The target is a DUF6922 domain-containing protein from Candidatus Sungbacteria.

Target sequence: METSMRVASLPEFFRPILWSYDMRQIDIWRDKKTIIVQSLNYGDLEHWQWLVRTYGREEIKKLLAEIPITEFRPRVRRLIMLIFGIEVFSHASRSTH

Starting binder sequence: MTEEEREEIEKIESLIEFAEELIRELPKKGLSEDDERELRRILKRMKRRLKRTLRALKKIFSQ

Every structure and outcome here comes from computation, so "better" and "worse" describe predictions rather than measured affinities.

The first round made two edits to the binder, K11F and M46R. Lys11, in the first helix, had formed a salt bridge with the target's Glu46, while Met46, in the second, had rested against the target's Leu45 and Trp48. Together, the edits were predicted to make the binder bind better, and the variant became the parent sequence. Phe11 now met the target's Phe13, and Arg46 kept the Leu45 contact while forming a salt bridge with Asp44, although the binder's Ser14 lost a hydrogen bond to the target's Arg53. Either the aromatic pairing or the new charge pair could explain the gain.

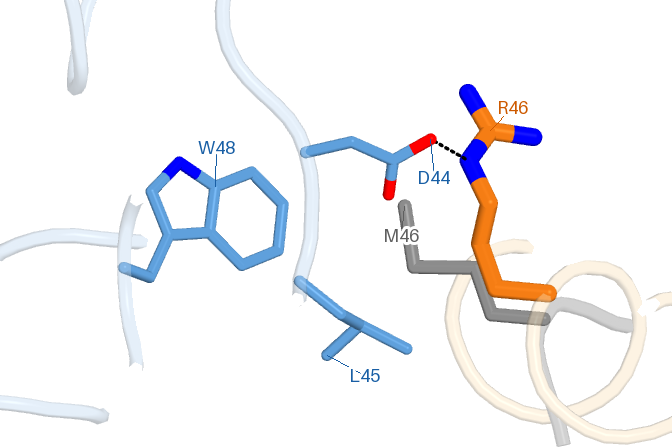
M46R beside the target's Asp44, Leu45 and Trp48, with the old side chain in gray, the new one in orange and target residues in blue. In every panel, a dashed line is a polar contact in that particular model; the description keeps to bonds found in a majority of the models.

Next came D35N and L39G in the second helix. Both old residues had touched the target's Arg78, with Asp35 forming a salt bridge. Carrying these edits, the binder formed a weaker predicted interaction than the parent sequence did. Asn35 offered Arg78 a hydrogen bond without the charge, and Gly39 only grazed the target's Leu82. New contacts elsewhere, including a salt bridge from the binder's Arg49 to the target's Asp44, did not compensate. The lost charge, the lost bulk or glycine's tendency to loosen helices could each have contributed.

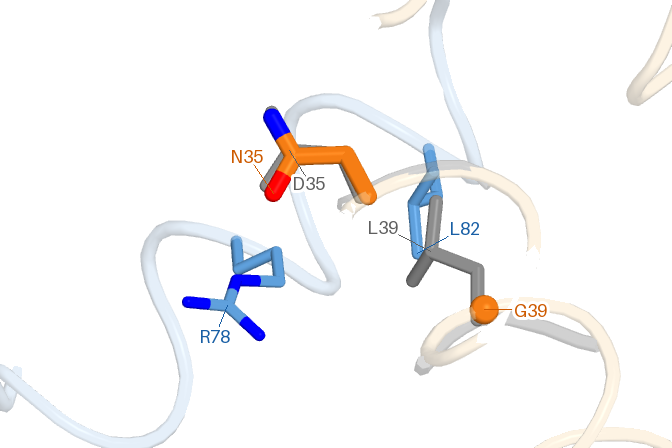
D35N and L39G near the target's Arg78 and Leu82, with the old binder laid onto the new pose.

Round three tried E21R in the first helix, where Glu21 had made a salt bridge with the target's Arg57. Were the binder to adopt this edit, the expected result would be a large loss of binding. Arg21 placed a positive charge close to Arg57, probably turning attraction into repulsion. Salt bridges gained by the binder's Glu38 and Arg49 did not rescue it.

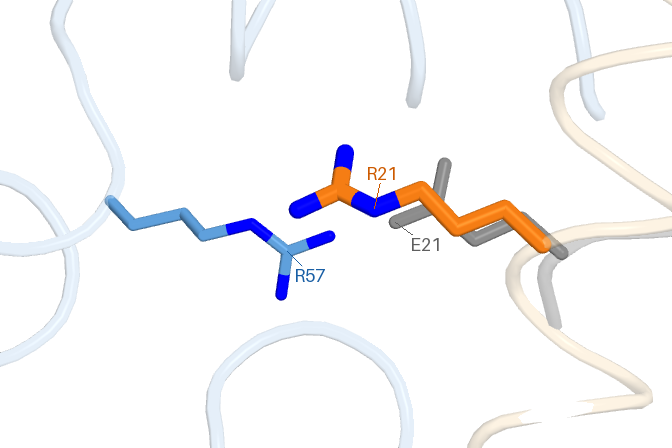
E21R and the target's Arg57.

One position earlier, E20D shortened a glutamate that had no lasting contact with the target. Predicted binding afterward was on par with that of the parent sequence, which stayed in place. Asp20 made no stable contact either, and keeping the same charge away from the interface probably left the target little to notice.

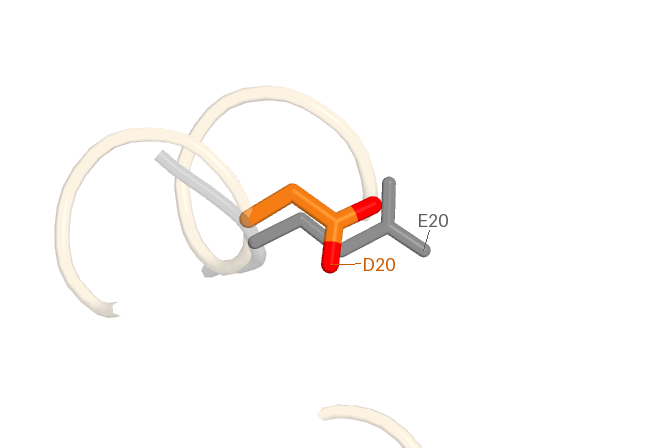
E20D, with no target residue close enough to be drawn.

Round five introduced A19M, also in the first helix, where the small Ala19 had sat against the target's Leu45. This variant's affinity was estimated to be far lower than that of the parent sequence. It could not be placed reliably on the target, so its contacts were unknown. A spot that fit alanine's methyl group may have had no room for anything longer.

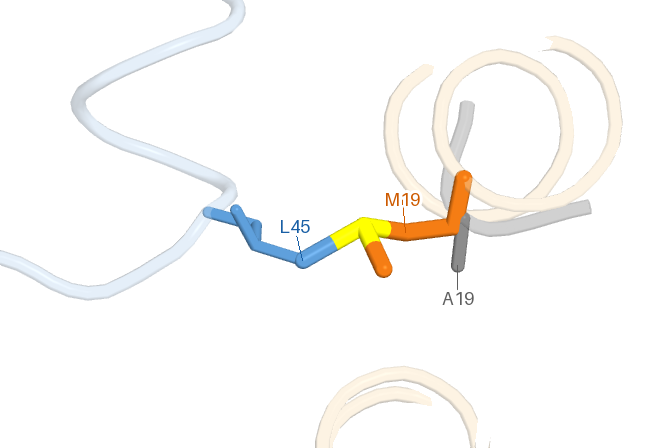
A19M and the target's Leu45.

Further along that helix, L26I replaced a leucine that had touched the target's Leu82. With this edit, predicted affinity increased, and the variant became the parent sequence. Ile26 still touched Leu82, while the binder's Leu22 stopped doing so. The contacts did not explain the gain, though isoleucine, which branches closer to the backbone, may have fitted this hydrophobic surface better.

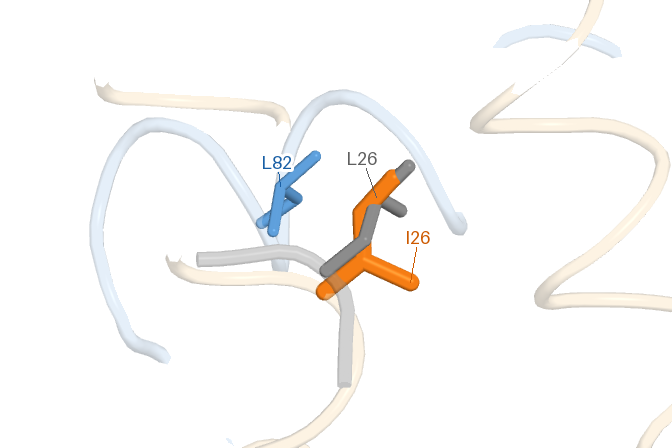
L26I and the target's Leu82.

In round seven, K29Q removed the charge from a lysine near the end of the first helix that also lay against the target's Leu82. The edit was predicted to make no real difference to binding and was not kept. Gln29 preserved the contact, suggesting that it relied on the carbon stem both side chains share rather than on the charged tip.

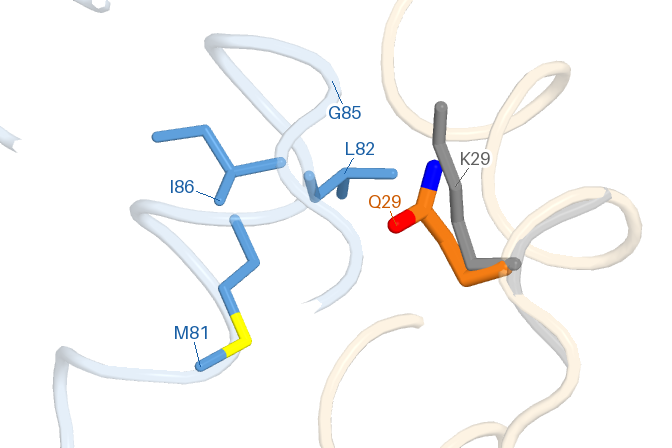
K29Q near the target's Met81, Leu82, Gly85 and Ile86.

Round eight tested L39I in the second helix, where Leu39 by now touched the target's Arg78, Leu79 and Leu82. With isoleucine there, the binder's modelled interaction was weaker than that of the parent sequence. Ile39 reached only Arg78, and the binder's Arg46 lost touch with the target's Leu45. The swap that had helped at position 26 hurt here, probably because this site needed leucine's particular shape to reach the target's leucines.

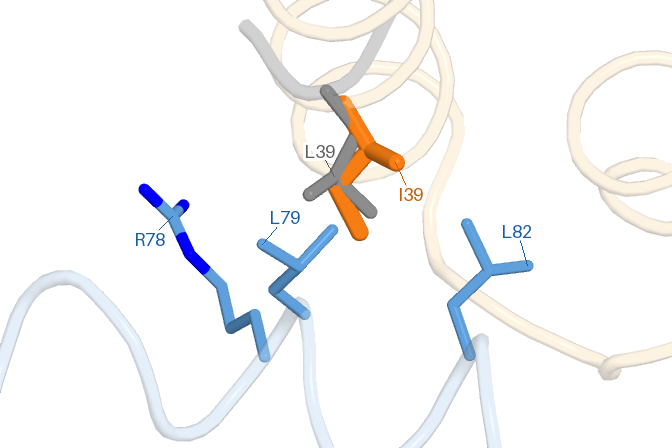
L39I with the target's Arg78, Leu79 and Leu82.

A19D then returned to the binder's alanine beside the target's Leu45. Adopting it would, by prediction, bring a large loss of binding. No dependable arrangement of the complex emerged. Aspartate would press a charge against a hydrophobic side chain, but since nonpolar methionine had also fared badly, a shortage of space was the simplest explanation for both.

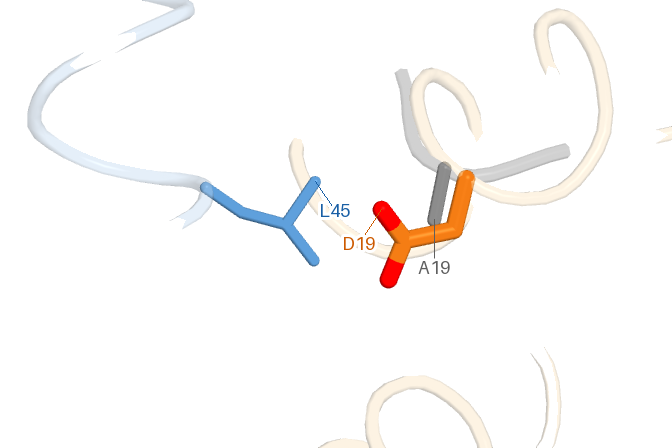
A19D near the target's Leu45, with the variant laid onto the earlier design's pose.

Round ten made L15Y in the first helix, where Leu15 had nestled against the target's Glu46 and Gln49. Computed binding after this edit was far worse than that of the parent sequence. The variant's position on the target was too uncertain to read contacts from. A long, rigid ring may simply not have fitted the space that leucine filled.

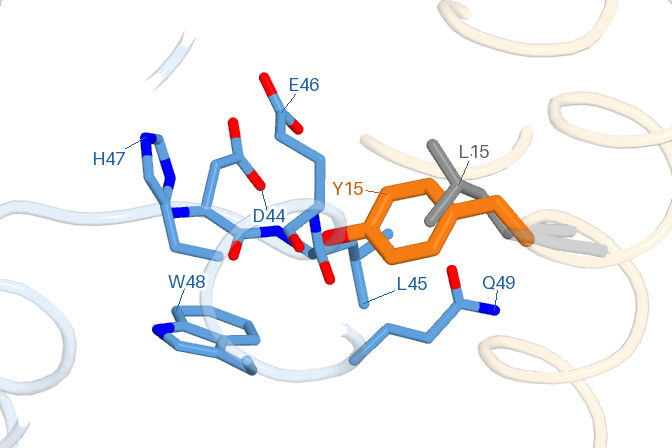
L15Y beside the target's Asp44 through Gln49, with the variant laid onto the earlier design's pose.

L31V moved to the loop between the binder's helices, where Leu31 had made no consistent contact with the target. The variant's estimated affinity was lower than that of the parent sequence. Val31 made no consistent contact either, so the interface offered no direct explanation. The shorter side chain might have supported the loop less well.

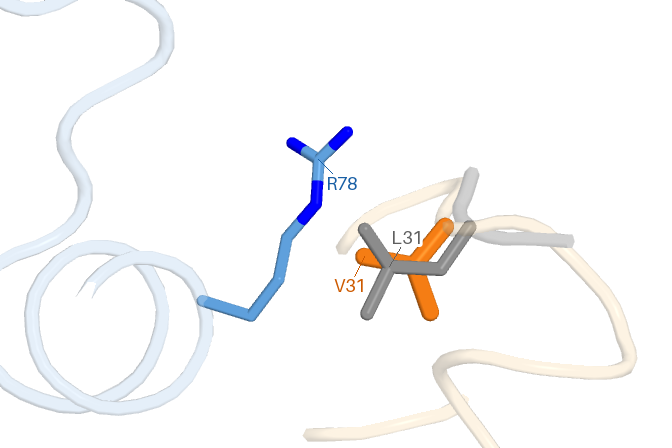
L31V and the target's Arg78.

Round twelve tried L22Y in the first helix, at a leucine that had leaned on the target's Ile83. Predicted affinity fell sharply relative to the parent sequence. There was no trustworthy placement of the variant to inspect, but tyrosine's ring was plausibly too bulky for this hydrophobic spot.

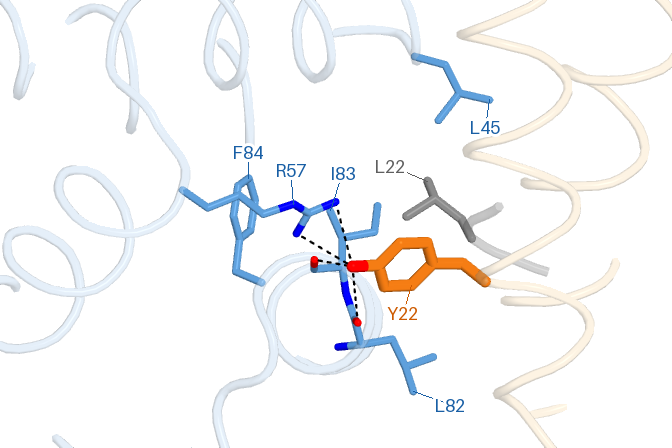
L22Y among the target's Leu45, Arg57, Leu82, Ile83 and Phe84.

F18W enlarged a ring in the middle of the first helix, where Phe18 had lain against the target's Leu45, Trp48 and Gln49. The edit was predicted to make the binder bind much worse. Trp18 kept those partners and even reached Ile83, but the binder lost ground elsewhere. Ser14 gave up its backbone hydrogen bond to Gln49, Ala19 left Leu45, and Ile26 left Leu82. The larger ring probably propped the helix away from the target, gaining locally at its neighbors' expense.

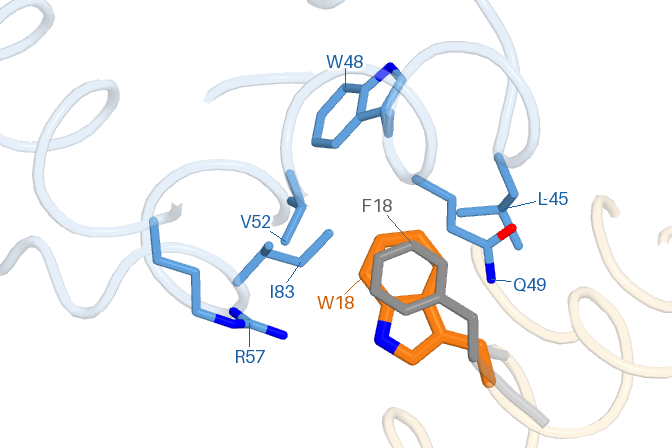
F18W with the target's Leu45, Trp48, Gln49, Val52, Arg57 and Ile83.

Round fourteen combined L15F and R46F. The binder's Leu15 had touched the target's Glu46 and Gln49, while its Arg46 had touched Leu45 and formed a salt bridge with Asp44. Carrying both edits, the binder had a far weaker predicted interaction than the parent sequence. The complex could not be modelled with confidence. Crowding at position 15 would agree with the tyrosine result, but position 46 also lost the charge that paired with Asp44, and the two effects could not be separated.

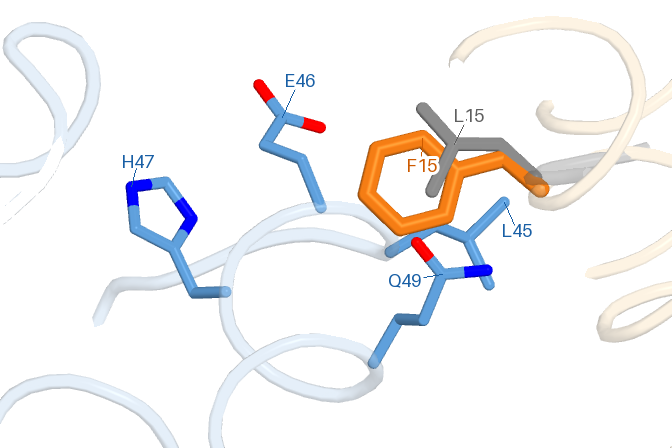
L15F near the target's Leu45, Glu46, His47 and Gln49, with the variant laid onto the earlier design's pose.

L39Y revisited the second-helix leucine that touched the target's Arg78, Leu79 and Leu82. Were the binder to take this edit, a large drop in binding would be expected. Tyr39 stayed against Arg78 and Leu79 and made a hydrogen bond to the backbone of the target's Arg75, but it no longer touched Leu82. As with isoleucine, a different shape seemed to spoil the hydrophobic fit, and the added hydrogen bond did not make up for it.

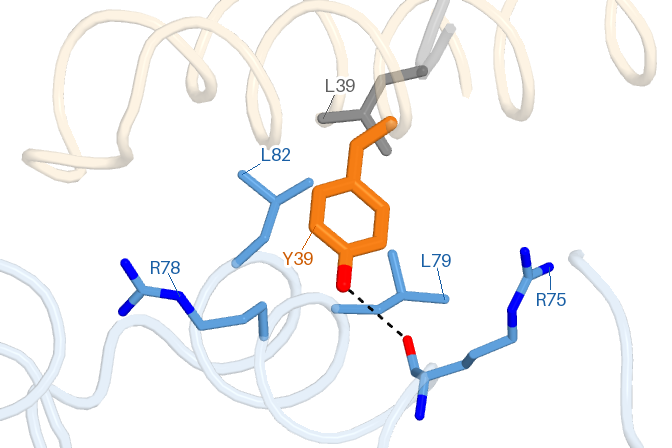
L39Y with the target's Arg75, Arg78, Leu79 and Leu82.

Round sixteen paired L22F with L31N. Leu22 had contacted the target's Ile83, whereas Leu31, in the loop, had no regular partner on the target. Predicted binding after these edits was far worse than that of the parent sequence. The variant found no convincing position on the target. Phenylalanine may have crowded position 22, as tyrosine seemed to, though the smaller, polar asparagine in the loop could share the blame.

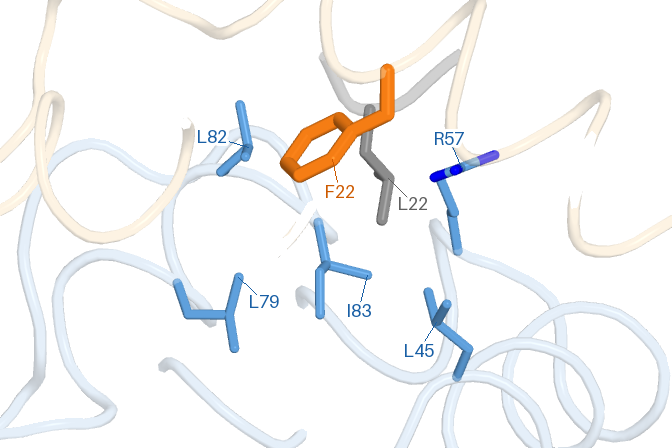
L22F near the target's Leu45, Arg57, Leu79, Leu82 and Ile83, with the variant laid onto the earlier design's pose.

L31F changed the same loop leucine, which had no persistent contact with the target. This variant's affinity was estimated to be higher than that of the parent sequence, and the edit was kept. Phe31 reached the target's Arg78, Met81 and Leu82, while the binder's Lys29 lost its contact with Leu82. The ring apparently spanned a gap that leucine and valine could not, and the loop may have had more room for bulk than the helical contact sites did.

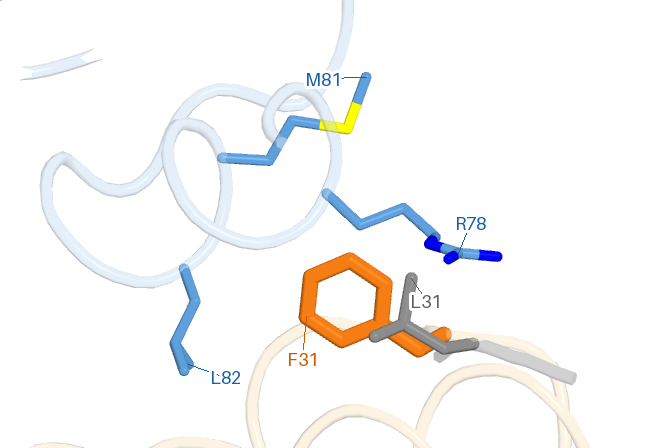
L31F with the target's Arg78, Met81 and Leu82.

That variant was the best design overall, carrying K11F, L26I, L31F and M46R. It was predicted to bind far better than the starting binder, with a confidently modelled interface.

Final binder sequence: MTEEEREEIEFIESLIEFAEELIREIPKKGFSEDDERELRRILKRRKRRLKRTLRALKKIFSQ

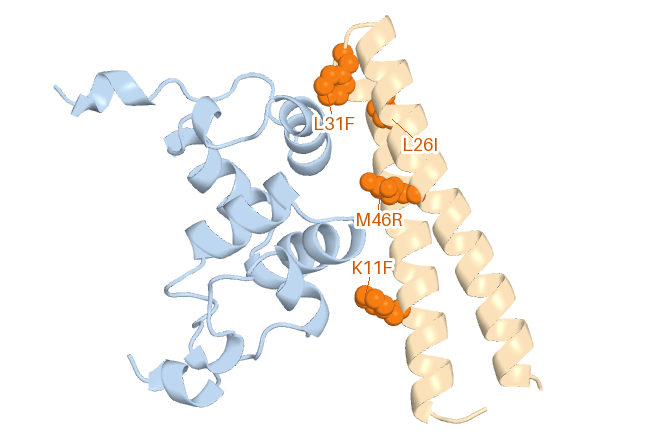
The final complex, with the target in pale blue, the binder in pale orange and side chains that differ from the start as orange spheres.

For this target, the predictions favor a closely fitted hydrophobic center. On the binder's first helix, that means Leu15 against the target's Glu46 and Gln49, Phe18 against Leu45, Trp48 and Gln49, a small Ala19 against Leu45, and Leu22 against Ile83, with Ser14 hydrogen bonding to Gln49. The target's surface around Arg78 and Leu82 is best served by the binder's Ile26, Leu39 and an aromatic ring at loop position 31.

Around that center, the predictions favor complementary charges: the binder's Glu21 for the target's Arg57, Asp35 for Arg78 and Arg46 for Asp44, along with Phe11 against the target's Phe13. Only Glu21 was tested alone, so the other assignments are less certain. Binder positions 20 and 29 tolerated conservative edits. The changes to avoid are larger rings at positions 15, 18, 22 and 39, bulk or charge at 19, isoleucine at 39, a smaller side chain at 31, and a positive charge facing the target's Arg57.